The target was an SRPBCC family protein from Actinomycetes.

Target sequence: MNNIVTLTDTTLVVEPQGFDKLWSFTSRLSIPWSHVRGATHDPGMKAEPKGWRGPGLRRGSKLSGTFHADGQRQFWNISGYENTVVVELVDERFSRLVLSLDDPAQQAAAITARAGAR

Starting minibinder sequence: SEEEAEAEAEEKYPENFEVIREQVRELKKEMSREELVPALRAYLKIYRANAGGEDPRHVAALPRIMFRVALEDD

This is the structural model for those sequences.
């Protein structure tokens, strides 16, 4: 398990697990729901981010840390692509979070529903 | 100098190095120094081998900051 996601009343909390905090240089992200556009389970997202990378780890299909792609800063913390959830953000330092999550389809749906409820 | 390079890295990536200090301190609660130092060396070996394209100031500063915390007295 690479990340734990907690849907609080006010924020989406993403916490990299174990050594992924060191690999990603991130212990926790807390995003107000008003800044969350939605989330999608995207196992077909296999292309590594293009452009320069920030600090982190890229080793095969393990990507952790800050990446710059499509003119945007994105946070990645994945091990392989099968369980990848992409979270789209606005008004944050990251425009996108790319995360390996347990039950990715269910969690993507839950995140999207909460962002829609406002 | 090495000190100036580290200061530049901390200015550019303050949040990264704060996470490192926090997590090394957490690891110190669970591991003896005899266990921790080899674990951090193993982490750094992998990090450096895969750091192509990263800011060289961040790559150089990370071990200095990490071991400063790892070796400080509790």
């Amino acid at each position: 398990m690479n990340n734990i996601v907690t849907l609080t009343d006010t924020t989406l909390v993403v916490e990299p697990q174990g050594f992924d905090k060191l690999w990603s240089f991130t212990s926790r992200l807390s995003i107000p729901w008003s800044h969350v556009r939605g989330a999608t389970h995207d196992p077909g997202m296999k292309a590594e981010p293009k452009g320069w990378r920030g600090p982190g780890l890229r080793r095969g299909s393990k990507l952790s840390g800050t990446f710059h792609a499509d003119g945007q800063r994105q946070f990645w913390n994945i091990s392989g692509y099968e369980n990848t959830v992409v979270v789209e953000l606005v008004d944050e330092r990251f425009s996108r979070l790319v995360l390996s999550l347990d039950d990715p389809a269910q969690q993507a749906a839950a995140i999207t529903a909460r962002a829609g409820a406002r | 100098s090495e000190e100036e390079a580290e200061a530049e890295a901390e200015e550019k990536y303050p949040e990264n190095f704060e996470v490192i200090r926090e997590q090394v301190r957490e690891l110190k609660k669970e591991m003896s120094r005899e266990e921790l130092v080899p674990a951090l060396r193993a982490y750094l070996k992998i990090y450096r081998a895969n750091a192509g394209g990263e800011d060289p100031r961040h790559v150089a500063a990370l071990p200095r900051i990490m071991f400063r915390v790892a070796l400080e007295d509790d």

All structures and outcomes described here are predictions from a structural model, plausible but never verified by measurement.

The first candidate changed L to E at position 27 and H to R at position 58. The binder's L27, in helix 2, had rested against target F19, and its H58, in helix 4, against target F25 and P55. Carrying both mutations, the binder was predicted to bind far less readily than the starting design, which remained the running best. No reliable pose emerged. Placing charges against nonpolar rings was a plausible cause, though neither mutation was tested alone.

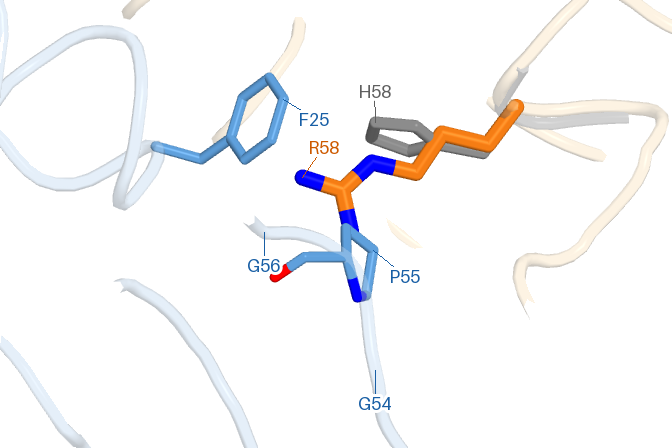
H to R at position 58, overlaid on the earlier pose, with the old side chain gray, the new one orange and target F25, G54, P55 and G56 blue. Only one of the repeated predictions is pictured each time, with dashes for its possible hydrogen bonds; the text follows the consensus of the predictions, so the two can differ.

The next candidate altered helix 2, with N to Q at position 16 and Q to F at position 23. The asparagine had touched target F25, and the glutamine target K21 and L22. For this pair, predicted binding was far lower. The binder could not be placed with confidence, so there were no new contacts to explain the loss.

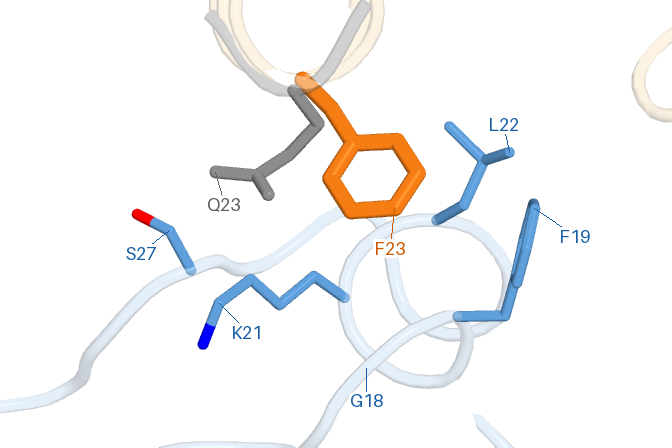
Q to F at position 23, with target G18, F19, K21, L22 and S27.

Y to N at position 43 came with E to D at position 54. In helix 3, the binder's Y43 had lain against target F19, L22 and W23 and hydrogen-bonded to the L22 backbone. Its loop residue E54 had touched target R53 and P55, forming a salt bridge with R53 and a hydrogen bond to the G56 backbone. The variant was modelled to associate far less readily than the running best, and its pose was uncertain. Both replacements were shorter and may have fallen short of their partners.

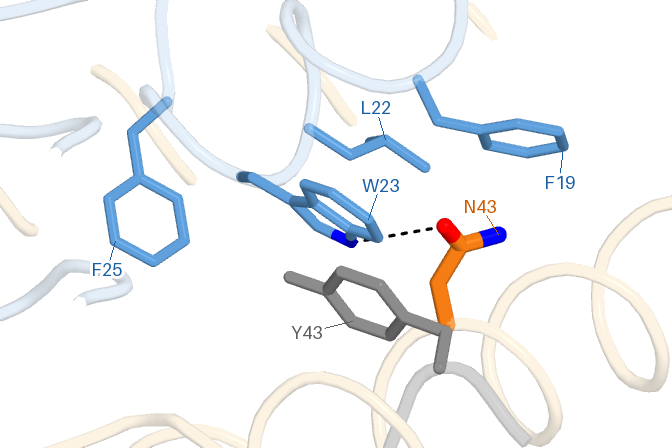
Y to N at position 43, with target F19, L22, W23 and F25.

Another candidate combined E to L at position 22, a helix 2 site that had only grazed target S27, with E to H at position 54, the salt-bridge partner of target R53. Predicted binding after these mutations was reduced. The leucine found no lasting contact, while the histidine lay on target G54 and P55 without the salt bridge or hydrogen bond. Losing those polar links was the likelier cost.

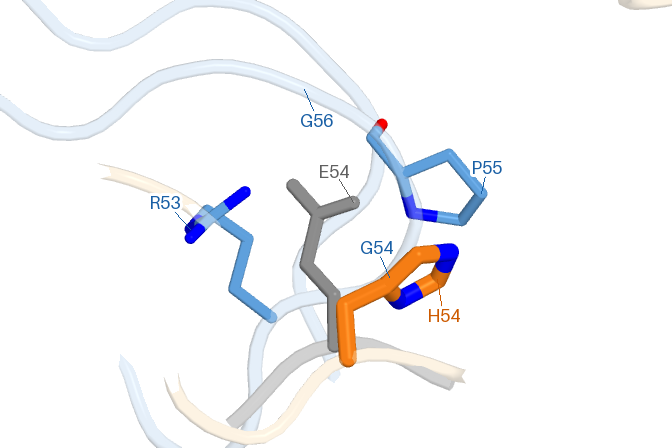
E to H at position 54, with target R53, G54, P55 and G56.

P to K at position 38 was paired with H to F at position 58. The proline, in helix 3, had no regular partner on the target, whereas the histidine had met target F25 and P55. Swapping in both gave a far stronger predicted binder, which became the running best. The lysine stayed off the interface, and the phenylalanine kept the histidine's partners. Elsewhere, binder E15 gained a salt bridge to target R93, and binder N16 reached target P55 and hydrogen-bonded to the F25 backbone. Binder Y43 and E54 lost their packing against target F19 and P55, respectively. A wholly nonpolar ring at position 58 probably suited its neighbours better, although the lysine may have contributed indirectly.

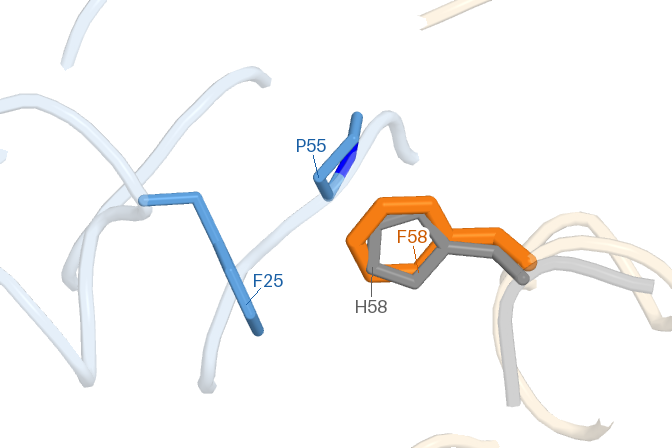
H to F at position 58, with target F25 and P55.

On that background came D to I at position 55 and L to A at position 62. The aspartate, in a loop, had brushed target R53, and the leucine, in helix 4, had pressed against target F25. Predicted binding went down sharply, leaving no dependable pose. Alanine may have uncovered part of the target's ring, or the loop may have needed its aspartate to hold its shape.

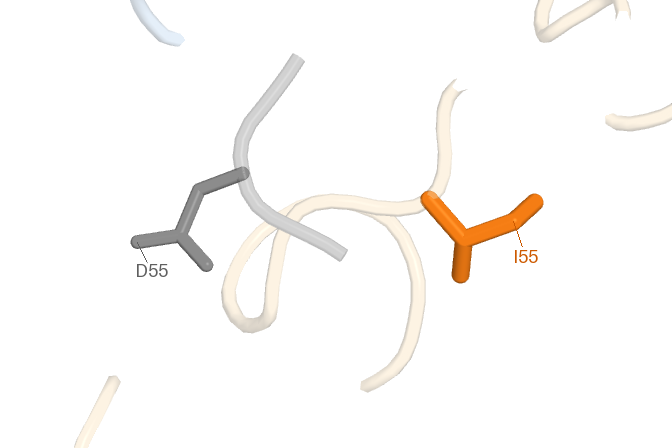
D to I at position 55, overlaid on the earlier pose, with no target residue near enough to draw.

V to L at position 19 was tried alone. This helix 2 valine had fitted against target F25, T26 and S27. With leucine there, the binder was expected to bind far less readily, and its placement became uncertain. Since both residues are hydrophobic, shape was the probable issue, with the longer side chain fitting poorly against the target loop.

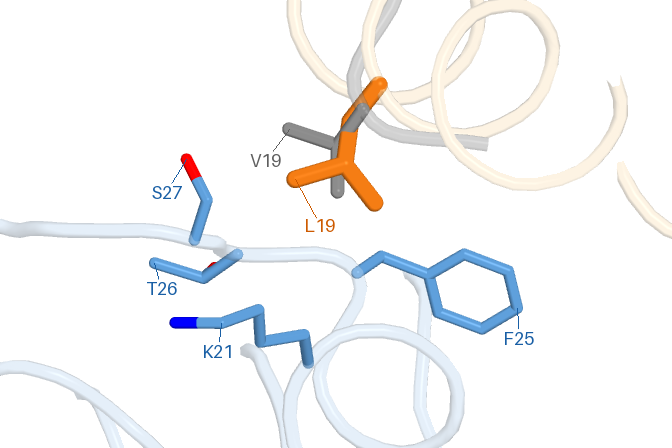
V to L at position 19, with target K21, F25, T26 and S27.

A to L at position 39 enlarged a helix 3 residue that had made no sustained contact with the target. For this mutation, computed binding was higher, and the candidate became the running best. The leucine reached target F19. Binder E54 also regained target P55, while binder G52 lost a backbone hydrogen bond to target R53. The gain most likely came from covering aromatic surface beyond alanine's reach.

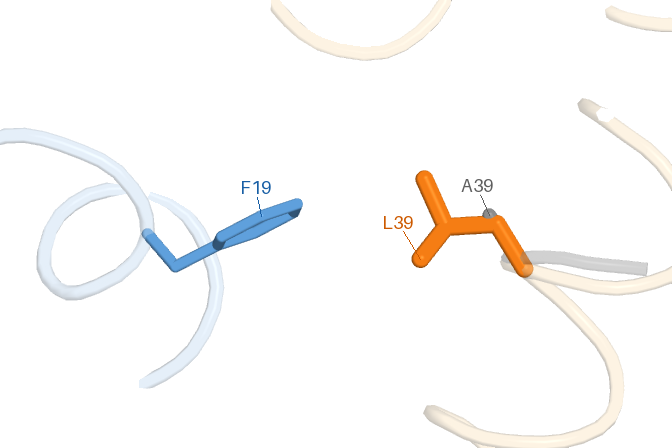
A to L at position 39, with target F19.

Next came Y to F at position 43 and F to D at position 58. The tyrosine had touched target L22 and W23 and hydrogen-bonded to the L22 backbone, while the phenylalanine had covered target F25 and P55. This variant was predicted to associate far less readily than the running best, with no trustworthy pose. One mutation removed a hydroxyl group and the other put a charge in a nonpolar site, and either could have been responsible.

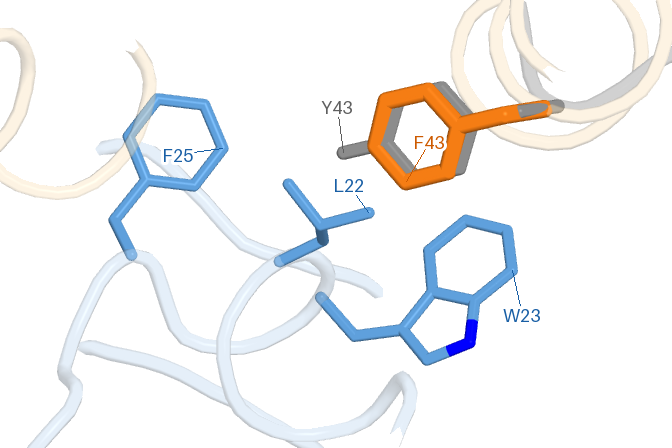
Y to F at position 43, with target L22, W23 and F25.

I to V at position 20 accompanied G to D at position 52. The isoleucine, in helix 2, had contacted target L22 and F25, and the loop glycine had no consistent partner. Binding after the two mutations improved in the model, and both were carried into the running best. The valine touched only target F25, while binder M66, in helix 4, now met target L22. The aspartate restored a backbone hydrogen bond to target R53. A steadier loop or easier packing could have explained the gain, but the two effects were not separated.

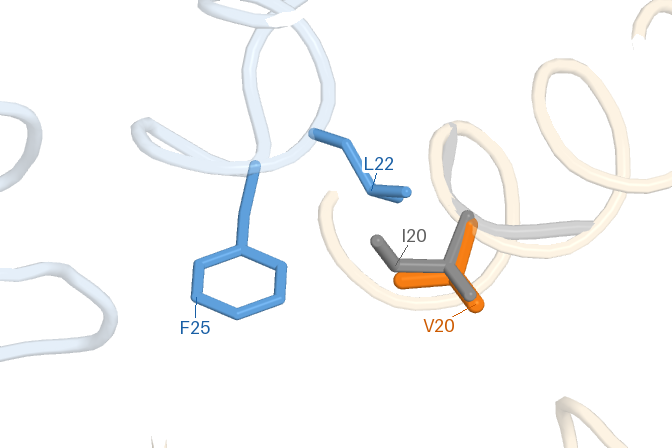
I to V at position 20, with target L22 and F25.

The following candidate carried N to S at position 16 and E to N at position 22. The binder's N16 had touched target F25 and P55 and hydrogen-bonded to the F25 backbone, whereas its E22 had skimmed target S27. Swapping in this pair left a far weaker predicted binder. The serine kept only target P55, the new asparagine made no stable contact, and the pose shifted. Binder V19 and V20 moved onto target P55 as binder Y13 left it, and the salt bridge to target R93 disappeared. The lost hydrogen bond may have held helix 2 in register.

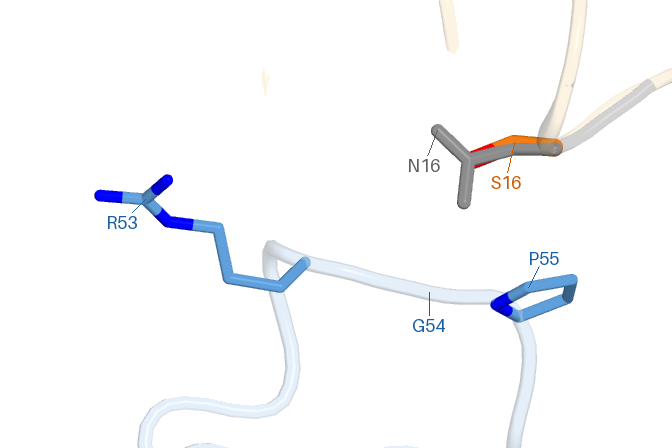
N to S at position 16, with the earlier binder overlaid on the new pose beside target R53, G54 and P55.

E to K at position 15 and E to V at position 54 replaced the glutamates paired with target R93 and R53, respectively. Modelled binding went down. The lysine had no steady partner, and the valine merely leaned on target R53, without the hydrogen bond to target G56. Both salt bridges were gone, suggesting that acidic partners for these arginines were useful.

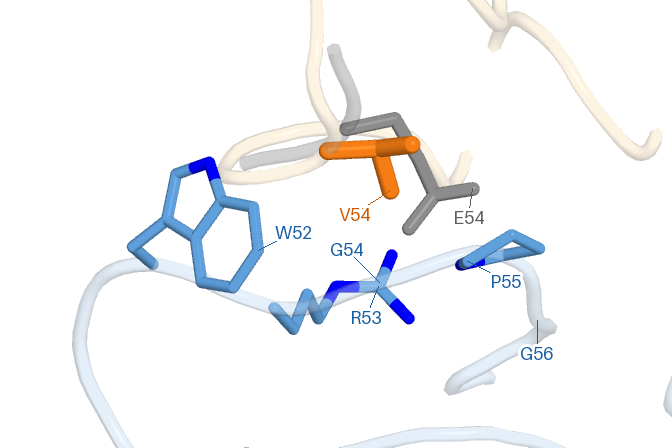
E to V at position 54, with target W52, R53, G54, P55 and G56.

Q to N at position 23 was combined with G to E at position 53. The glutamine had lain along target K21 and L22, and the loop glycine had lightly touched target W52 and R53. So altered, the binder was predicted to bind far less readily. The asparagine instead met target F25 and hydrogen-bonded to the S24 and F25 backbone, while the glutamate found no lasting partner. Binder E15, L27 and N50 lost their links to target R93, F19 and R53, respectively. The shorter amide may have pulled the interface out of alignment, or the loop may have required glycine's flexibility.

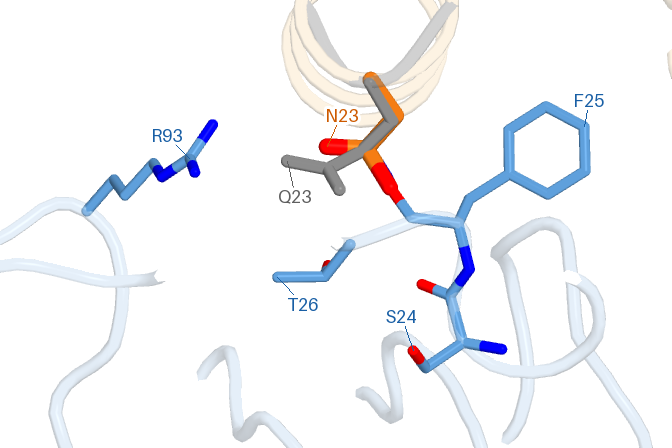
Q to N at position 23, with the earlier binder overlaid on the new pose beside target S24, F25, T26 and R93.

Q to L at position 23, beside target K21 and L22, was tried with E to V at position 54, where glutamate had engaged target R53, P55 and G56. For this combination, expected binding was lower. The leucine preserved the glutamine's contacts, but the valine retained only packing against target R53, and binder L27 lost target F19. The missing glutamate was a likely contributor, since every candidate lacking it had fared worse.

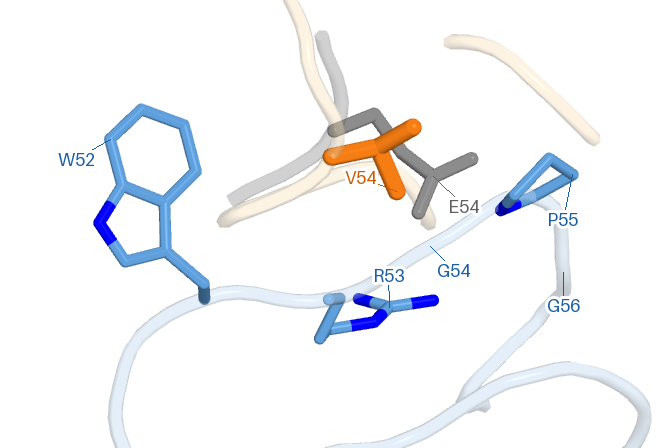
E to V at position 54, beside target W52, R53, G54, P55 and G56.

V to S at position 19 came with Y to M at position 47. The valine had met target F25, T26 and S27, and the tyrosine had reached target F25 from helix 3. The variant was computed to associate far less readily than the running best and could not be positioned reliably. A small polar residue and a flexible chain probably enclosed the target's ring less well, though their shares of the loss were unknown.

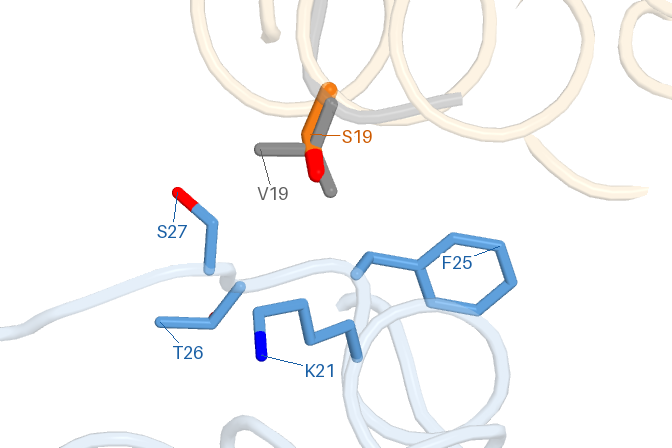
V to S at position 19, overlaid on the earlier pose, with target K21, F25, T26 and S27.

Q to F at position 23 was then made alone, at the site facing target K21 and L22. Predicted binding after this mutation was essentially unchanged, and the running best kept its glutamine. The ring retained both partners and added target G18 and F19, while binder V20 reached target L22, yet the extra contact brought no clear benefit. This tolerance pointed to N to Q at position 16 as the cause of the earlier paired loss, although the background had since changed.

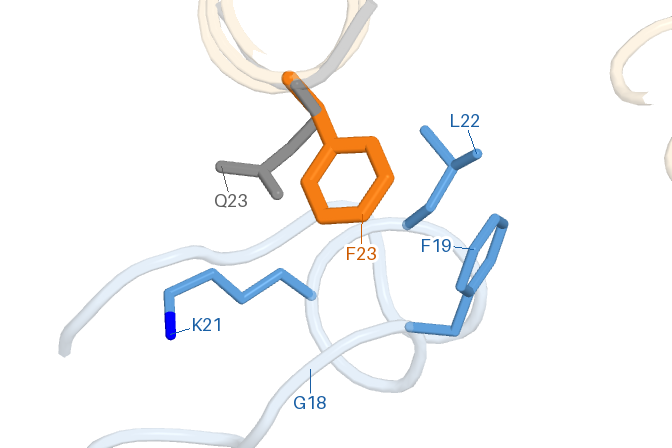
Q to F at position 23, with target G18, F19, K21 and L22.

N to E at position 16 replaced the asparagine that touched target F25 and P55 and bonded to the F25 backbone. Swapping in glutamate left a far weaker binder in the model. Only its contact with target P55 survived, and the pose shifted much as it had with serine, separating binder V19 from target F25 and binder E15 from target R93. Taken with the serine and glutamine candidates, this suggested that the site needed both asparagine's amide and its exact length.

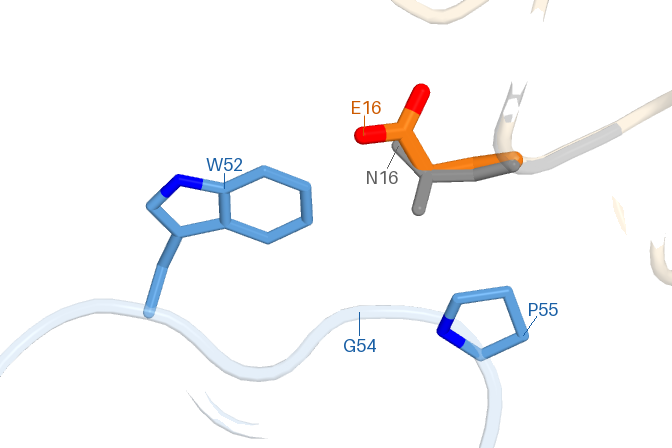
N to E at position 16, with the earlier binder overlaid on the new pose beside target W52, G54 and P55.

Q to W at position 23 put a larger ring in place of the glutamine against target K21 and L22. Predicted binding went down. The tryptophan touched target F19 and L22 but not K21. Binder V20 gained target L22, while binder L27 lost target F19 and binder I46 lost target R59. Because phenylalanine had been tolerated, the indole's extra bulk probably disturbed neighbouring contacts.

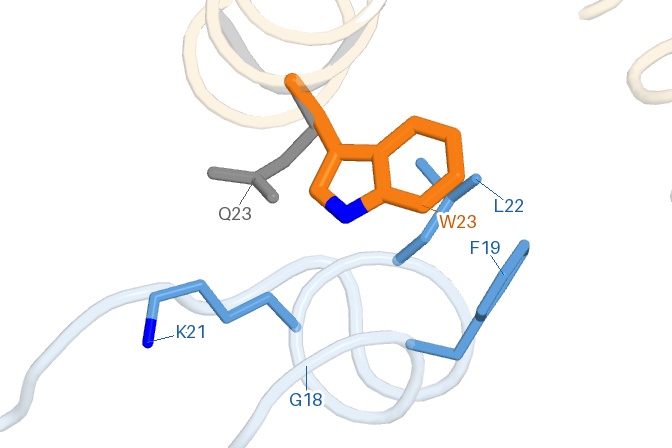
Q to W at position 23, with target G18, F19, K21 and L22.

Y to W at position 43 was paired with G to N at position 53. The tyrosine had contacted target F19, L22 and W23 and bonded to the L22 backbone, and the glycine had grazed target W52 and R53. With these mutations, the binder was expected to bind far less readily. The tryptophan lay against target L22, W23 and F25 without the hydrogen bond, and the asparagine only brushed target R53. Every replacement of this tyrosine had accompanied a large loss, suggesting that its ring and hydroxyl worked together, but none had been tested alone.

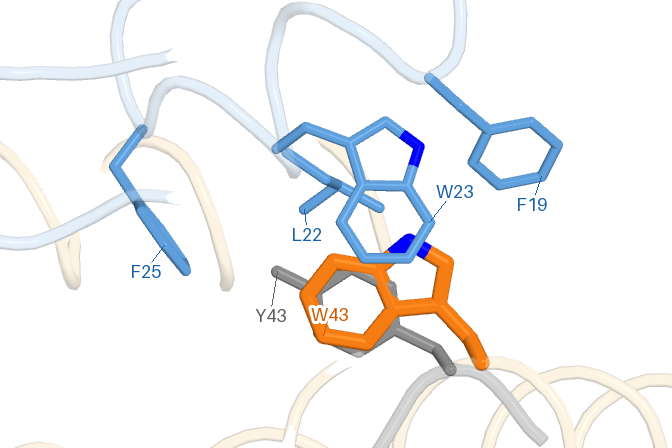
Y to W at position 43, with target F19, L22, W23 and F25.

The best design overall carried I to V at position 20, P to K at position 38, A to L at position 39, G to D at position 52 and H to F at position 58. It was predicted to bind far better than the start, through a confidently modelled interface.

Final sequence: SEEEAEAEAEEKYPENFEVVREQVRELKKEMSREELVKLLRAYLKIYRANADGEDPRFVAALPRIMFRVALEDD

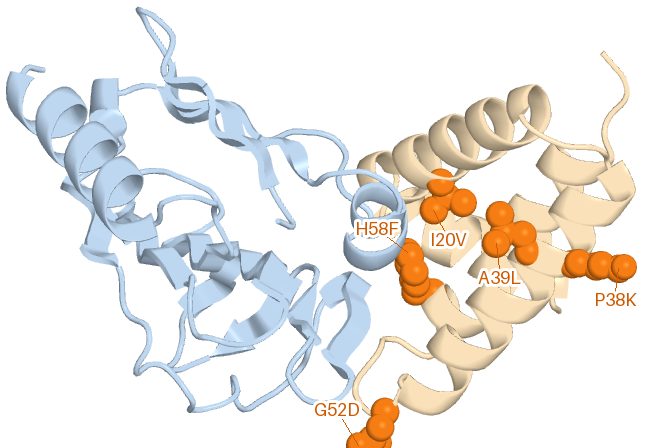
The final complex, with the target pale blue, the binder pale orange and the side chains that differ from the start as orange spheres.

The predictions favored a binder that surrounded target F25 with closely fitted hydrophobic and aromatic side chains: valine at positions 19 and 20, tyrosine at 47, leucine at 62 and phenylalanine at 58, which also shared target P55 with binder Y13. The target's neighbouring F19, L22 and W23 were best covered by binder L27, L39, Y43, I46 and M66. Polar contacts appeared to set the alignment, with binder N16 and Y43 bonding to the target backbone, binder E15 and E54 pairing with target R93 and R53, and binder N50 and D52 making backbone hydrogen bonds with that same R53.

The predictions disfavored charges at binder positions 27 and 58, a longer or polar residue at 19, a smaller one at 62, and replacement of the binder's N16, Y43, G53 or salt-bridging glutamates, although much of that evidence came from paired mutations. Position 23 accepted phenylalanine about as well as glutamine, but tryptophan less well. Added bulk was most clearly favored at position 39, where leucine reached a nonpolar surface that alanine had not.